# Fitting an antibody Fv to phage tail protein E

How does an antibody grip a surface that mixes oily side chains, charges and bare loop backbone? On phage tail protein E from Cloacibacillus, the site combines largely hydrophobic helix faces with a glycine-containing loop, and acidic and basic groups lie close by. The structures and outcomes here all come from computation, with no experimental measurements.

Target sequence: MNGEKIIKLAEPVTVGSKTVTELRIRPLKAKHLRGIKIGYDGIEMDALLDLASKITGELPTVIDELSPEDLKALGVAVSDFLPFGAIMGGKQPSAT

Starting design: VH: EVQLQQSGPELEKPGASVKISCMASGYEFLGTYINWVKQSNGKSLEWIGNIHLGDGRTRYNQKFKDKATLTVDKSSSTAYMQLKSLTSEDSAVYYCAREKLLFDILLGMDYWGQGTSVTVSS VL: DIVMTQSPATLSVTPGDRVSLSCRASQSIGIDYHWYQQKSHESPRLLIKYNLPTNIPSRFSGSGSGSDFTLSINSVEPEDVGVYYCQNDNKSSSTFGSGTKLEIK

A model of the two together, with the target as the first chain:
Amino acid sequence: MNGEKIIKLAEPVTVGSKTVTELRIRPLKAKHLRGIKIGYDGIEMDALLDLASKITGELPTVIDELSPEDLKALGVAVSDFLPFGAIMGGKQPSAT
Amino acid sequence: EVQLQQSGPELEKPGASVKISCMASGYEFLGTYINWVKQSNGKSLEWIGNIHLGDGRTRYNQKFKDKATLTVDKSSSTAYMQLKSLTSEDSAVYYCAREKLLFDILLGMDYWGQGTSVTVSS
Amino acid sequence: DIVMTQSPATLSVTPGDRVSLSCRASQSIGIDYHWYQQKSHESPRLLIKYNLPTNIPSRFSGSGSGSDFTLSINSVEPEDVGVYYCQNDNKSSSTFGSGTKLEIK
């Protein structure tokens, strides 16, 4: 719980013999943001999924099997950690 | 710190038009909308519509599509709402509120302006 | 259009009480909803988005999926007085509930 967010999955994911019933989202570090772009529509889905794998420690195969509702909850939880101001070294990002 | 500063109170006659401003500061344009919300009698909240600060795209509540026009001036980071053909039913407090977008998820109205009172009287 | 129905209209409580505010959507909306608090003479404040708290006191929590949603306050404090609104929010439209007034008796 120490700065973590926990998402209980509405639809648990089973990959192989492992069943995932919740995601633990730890506070972001700079290494997690390398290569992430934020544009006029926020971050893109591929970037969100990549980031989610990094900060939960779950394999991409687990993240890829999330239900739409659970993916939405994940995106909302991650959004609080996104450094919208940290990429504003210039006036605004490049065009999408 | 994100701030939304709205223009001051308006007193108008029936049939007139009014244009309310909402100047955004202390933030980035990334994935952001300005929503407009009407509050009647100090309680009832109605969503009027929104406008994207970056590209000016708009969405309207069908109830307000013939009443309100939303615009943005990117150079001053100011959103506007024009209300036309005013009646006493338009007397309310009008808020602008920022809402971030994450791919296709609207993240809630996290910063609100102070409100603009519009009074329509004969 | 989706109608968000809140109950009760007014909730009178004693500090320290555990309370629940109800919000019902006229059709299933999954978790596409938010909670706001509006104190007297203030603008609304976002409390809960998609059942997740924003940067708010831990005594507040949101729950529910589909059409029945609850805002819980596990120990009401005097500064919690105000009106609470639920909102269905998606790219097509946005609809607020009529509000629940929380007051101290």

Antibody residues are marked HC (heavy chain) or LC (light chain) and numbered sequentially along each chain. Unmarked contact residues belong to the target. Each step is compared with the working design, the best so far.

## 1. HC L107V

HC L107, in CDR-H3, rests against helical V76 and S79. The valine variant ranks about the same and is not kept. The pose shifts, but valine reaches the same residues, so leucine's extra length seems dispensable.

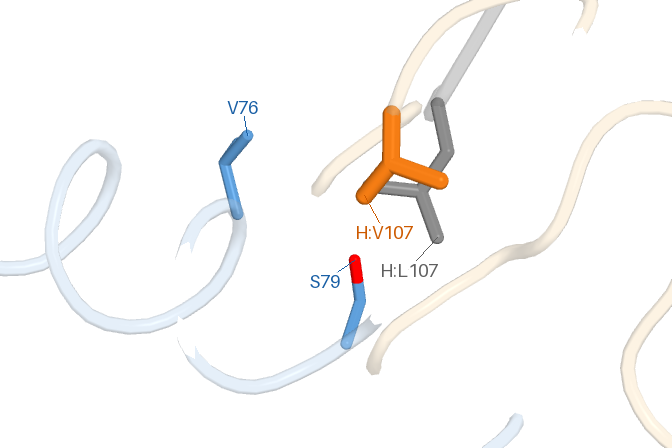
HC L107V beside V76 and S79, with the old side chain gray, the new one orange and target residues blue. The close-ups each come from a single predicted structure, whose polar contacts are dashed; the discussion ignores those that don't recur across predictions.

## 2. HC L30T/LC K49R

HC L30, in CDR-H1, only grazes the I38–Y40 loop, F84 and M88. Framework LC K49 touches V76 and forms a salt bridge with D80. Predicted binding is essentially unchanged, so neither substitution is adopted. In a shifted pose, threonine finds no lasting contact, while arginine preserves the positive charge and both of lysine's partners.

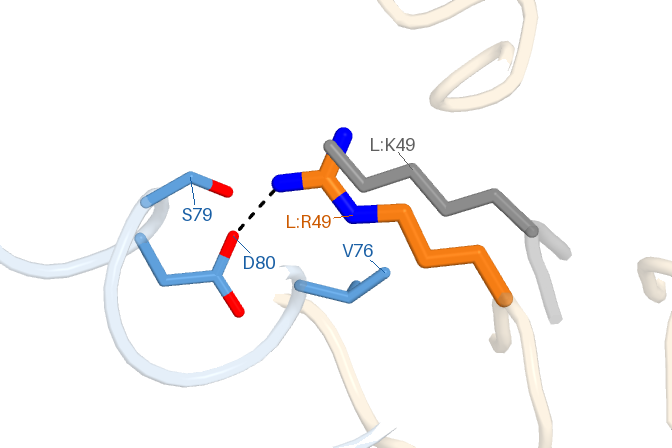
LC K49R with target V76, S79 and D80.

## 3. LC I31L

LC I31, in CDR-L1, lies against E69 and A73. Its isomer leucine ranks level with it, and the working design stands. Leucine loses A73 and just brushes E69, suggesting that this packing contributes little.

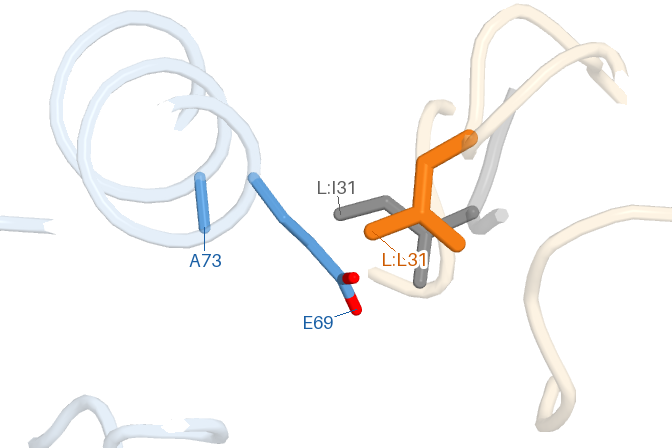
LC I31L with target E69 and A73.

## 4. LC P53I

LC P53, in CDR-L2, has no persistent contact with the target. Isoleucine ranks worse and is dropped. The variant yields no reliable pose, so contacts cannot explain the result. Proline's rigidity may support the neighboring LC Y50 and LC L52, which do meet the target.

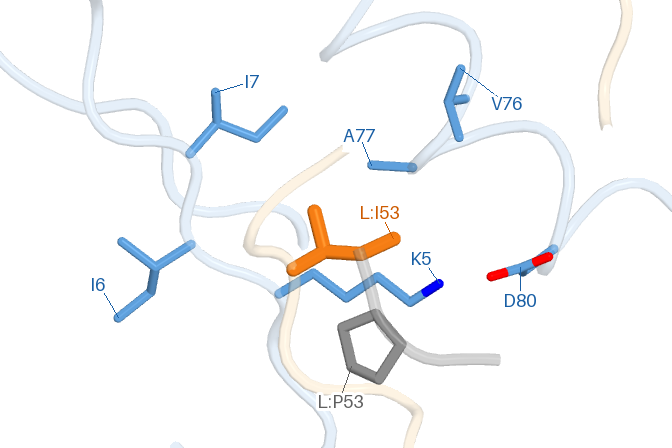
LC P53I, laid onto the earlier design's pose, near target K5, I7, V76 and D80.

## 5. HC F29Y/L30P

HC F29 makes no consistent target contact, and HC L30 still only skims the surface. The pair is predicted to improve binding and enters the working design. The pose adjusts, bringing tyrosine against I38 and F84 and proline against I38, G39 and Y40. CDR-H1 probably benefits from this closer nonpolar fit, though the two contributions cannot be separated.

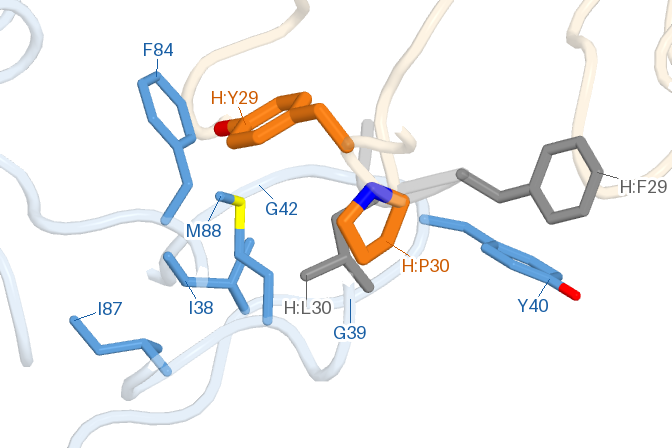
HC F29Y/L30P with target I38, G39, Y40 and F84.

## 6. HC Y29P

HC Y29 now touches I38 and F84. Replacing it with proline hardly moves the ranking, and tyrosine stays. Proline retains F84, but the pose shifts and hydrogen bonds to the G39 and Y40 backbone disappear. Meanwhile HC F103 gains I43, G75 and V78, which may compensate.

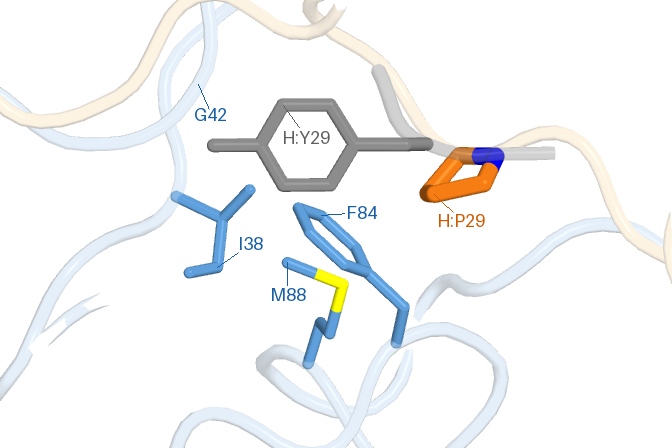
HC Y29P with target I38, G42, F84 and M88.

## 7. HC R57Y/L101Y

HC R57, in CDR-H2, forms a salt bridge with D41 and a hydrogen bond to the Y40 backbone. HC L101, in CDR-H3, also touches D41. The double substitution ranks about the same and is set aside. In the altered pose, HC Y57 meets Q92, HC Y101 skims M88 and G90, and CDR-H1 loses some packing. The contacts do not explain why these losses cost so little.

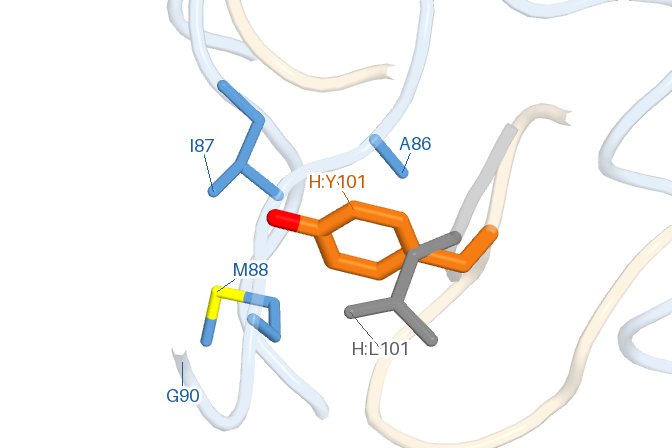
HC L101Y near target M88 and G90, with the old binder laid onto the new pose.

## 8. HC P30Y

HC P30 sits against I38, G39 and Y40. Tyrosine is predicted to impair binding, so proline remains. The new ring touches P93 instead, while HC Y29 loses I38 and HC G31 loses its backbone hydrogen bond with G39. A bulkier residue without proline's backbone constraint probably unsettles the fit between the loops.

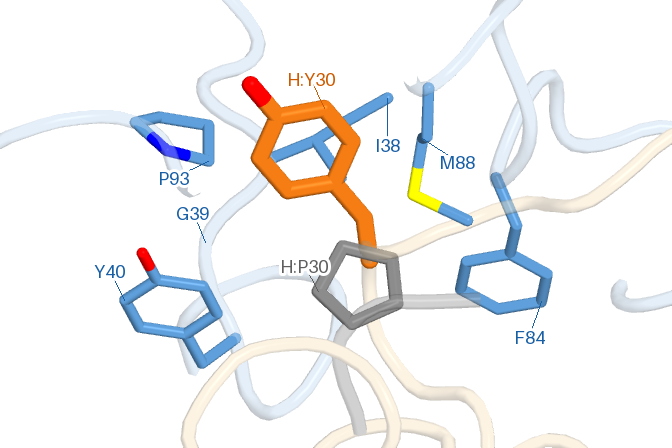
HC P30Y with target I38, G39, Y40 and P93.

## 9. HC K100I

HC K100, in CDR-H3, leans on F84. Isoleucine ranks far better and is carried forward. It touches the same ring, plausibly sparing the cost of holding a charge in nonpolar surroundings.

The neighbors rearrange too. HC Y29 gains a hydrogen bond to the I43 backbone, HC L102 trades G75 for L82, and HC F103 gains packing with I43. Backbone hydrogen bonds to G39 and D41 are lost, so the benefit may reflect a broader reseating.

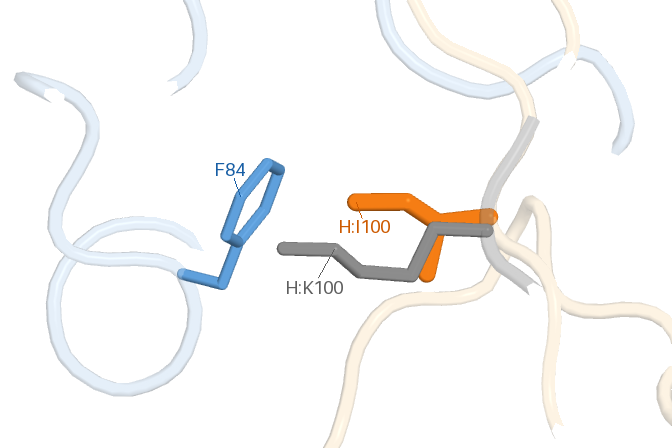
HC K100I beside target F84.

## 10. HC Y27E/LC D32R

HC Y27, in CDR-H1, contacts F84, and LC D32, in CDR-L1, forms a salt bridge with K72. This variant ranks far worse and is discarded. Glutamate only brushes F84 and G85, arginine has no stable partner, and the LC S65 hydrogen bond to E69 disappears. Reversing the charge opposite K72 and placing an acid near F84 are both plausible causes.

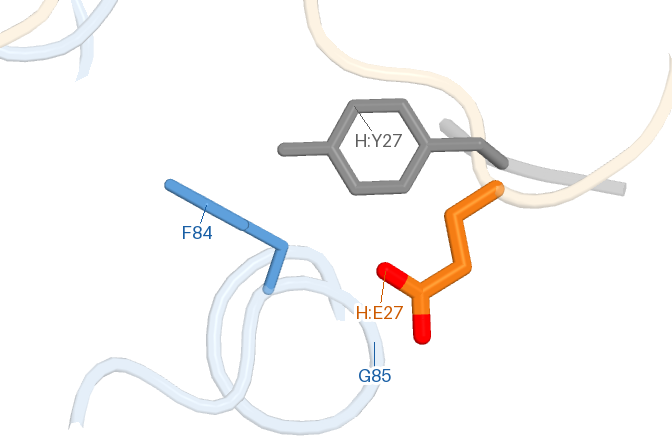
HC Y27E with target F84 and G85.

## 11. HC G54F

HC G54, in CDR-H2, makes only glancing contact with Y40. Phenylalanine leaves predicted binding about where it was, and glycine is retained. The added ring does settle against Y40, so there appears to be room, but extra contact need not bring a gain.

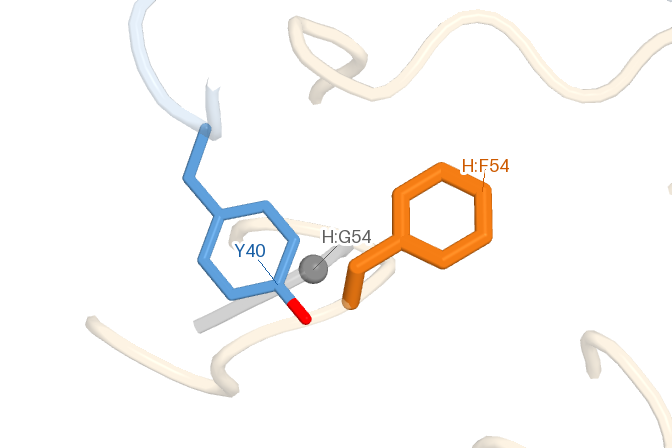
HC G54F beside target Y40.

## 12. HC Y29K/D55E

HC Y29 by now touches I38, G42, I43, F84 and M88 and hydrogen-bonds to the I43 backbone. HC D55, in CDR-H2, lies against Y40. Together the substitutions are predicted to impair binding severely, and neither is kept. Glutamate still meets Y40, whereas lysine retains only F84. Putting a charge into this nonpolar patch is the likelier cause, although it is not tested alone.

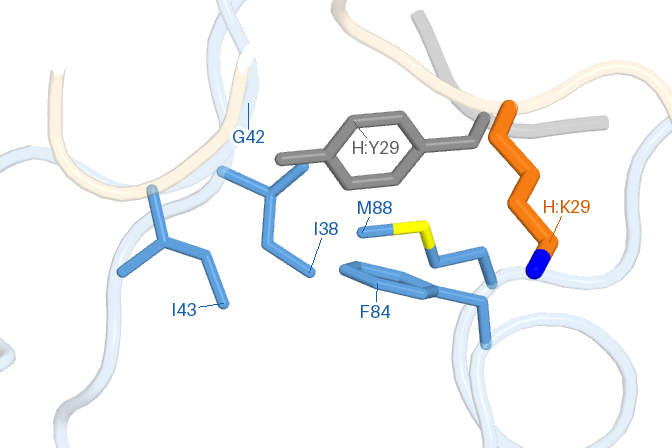
HC Y29K with target I38, G42, I43, F84 and M88.

## 13. HC Y29F/F103E

The first substitution removes the HC Y29 hydroxyl near I43. The second replaces HC F103, which nestles among I43, M45, A47, L48, G75, V78 and L82 and pairs its backbone with that of I43. The result ranks far worse and is rejected. No dependable pose emerges. Burying a carboxylate in that hydrophobic pocket would probably be costly, but the missing hydroxyl may also matter.

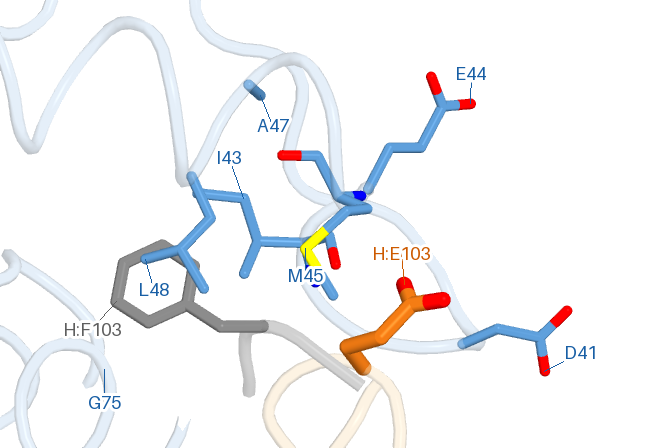
HC F103E with target I43, M45, L48 and G75.

## 14. HC Y27Q/I105L

HC Y27 touches F84, while HC I105, in CDR-H3, contacts K72, G75 and V76. The combination ranks better and becomes the working design. Glutamine has no regular contact and leucine keeps only K72, so the contacts offer no explanation, and neither substitution can claim the credit. The HC Y27 ring does appear dispensable, making its loss alone an unlikely explanation for step 10.

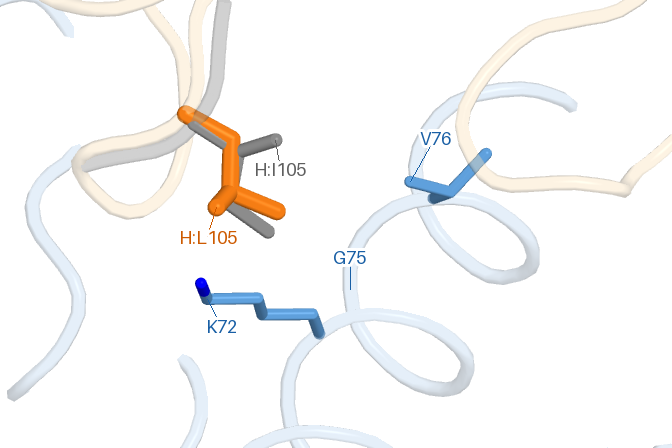
HC I105L with target K72, G75 and V76.

## 15. HC Y29L/P30L

HC Y29 contacts I38, G42, F84, M88 and the I43 backbone, and HC P30 touches I38, Y40 and M88. The leucine pair ranks worse and is not adopted. The pose moves, leaving HC L29 with only M88 and HC L30 against I38, G39 and P93. HC R57 also loses its hydrogen bond to Y40. Hydrophobicity alone seems insufficient here, and shape probably matters.

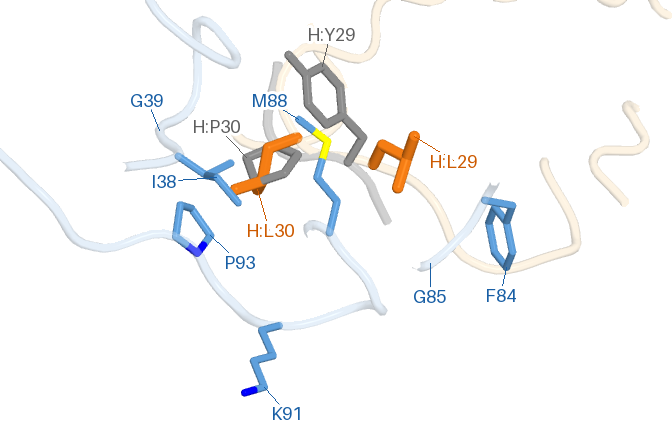
HC Y29L/P30L with target I38, G39, F84, M88 and P93.

## What this target wants

The best design comes from step 14 and carries HC Y27Q/F29Y/L30P/K100I/I105L on an unchanged light chain. It ranks far better than the start, with a confidently predicted interface.

Final design: VH: EVQLQQSGPELEKPGASVKISCMASGQEYPGTYINWVKQSNGKSLEWIGNIHLGDGRTRYNQKFKDKATLTVDKSSSTAYMQLKSLTSEDSAVYYCAREILLFDLLLGMDYWGQGTSVTVSS VL: DIVMTQSPATLSVTPGDRVSLSCRASQSIGIDYHWYQQKSHESPRLLIKYNLPTNIPSRFSGSGSGSDFTLSINSVEPEDVGVYYCQNDNKSSSTFGSGTKLEIK

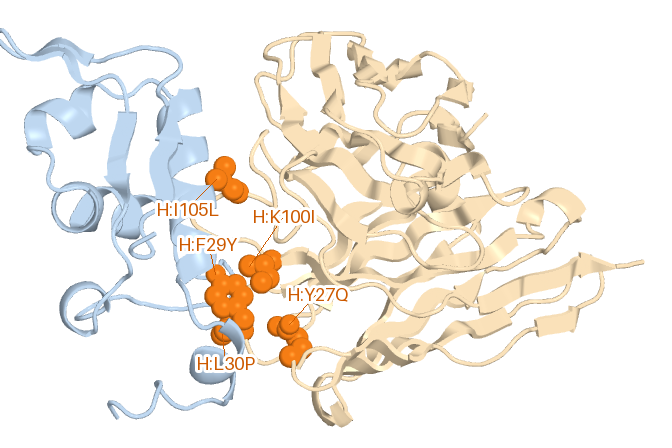
The whole final complex, with the target pale blue, the binder pale orange and side chains that differ from the start as orange spheres.

The predictions favor a hydrophobic CDR-H3. HC F103 fills the pocket around I43, M45, L48, V78 and L82, with HC L102 alongside. The clearest single gain comes from replacing lysine with isoleucine at HC position 100, near F84. In CDR-H1, the favored pair is HC Y29 and HC P30, covering I38 and its surroundings, although proline is tolerated at position 29 in an earlier background.

Polar contacts complete the modelled interface. LC D32 offers an acid to K72, LC S65 hydrogen-bonds to E69, and HC H52 and HC R57 engage the Y40–D41 loop, though the arginine appears replaceable.

The predictions argue against tyrosine at HC position 30 and isoleucine in place of LC P53. They also discourage charges at HC positions 27, 29 and 103 and a base facing K72, with the caution that each of those comes from a paired substitution.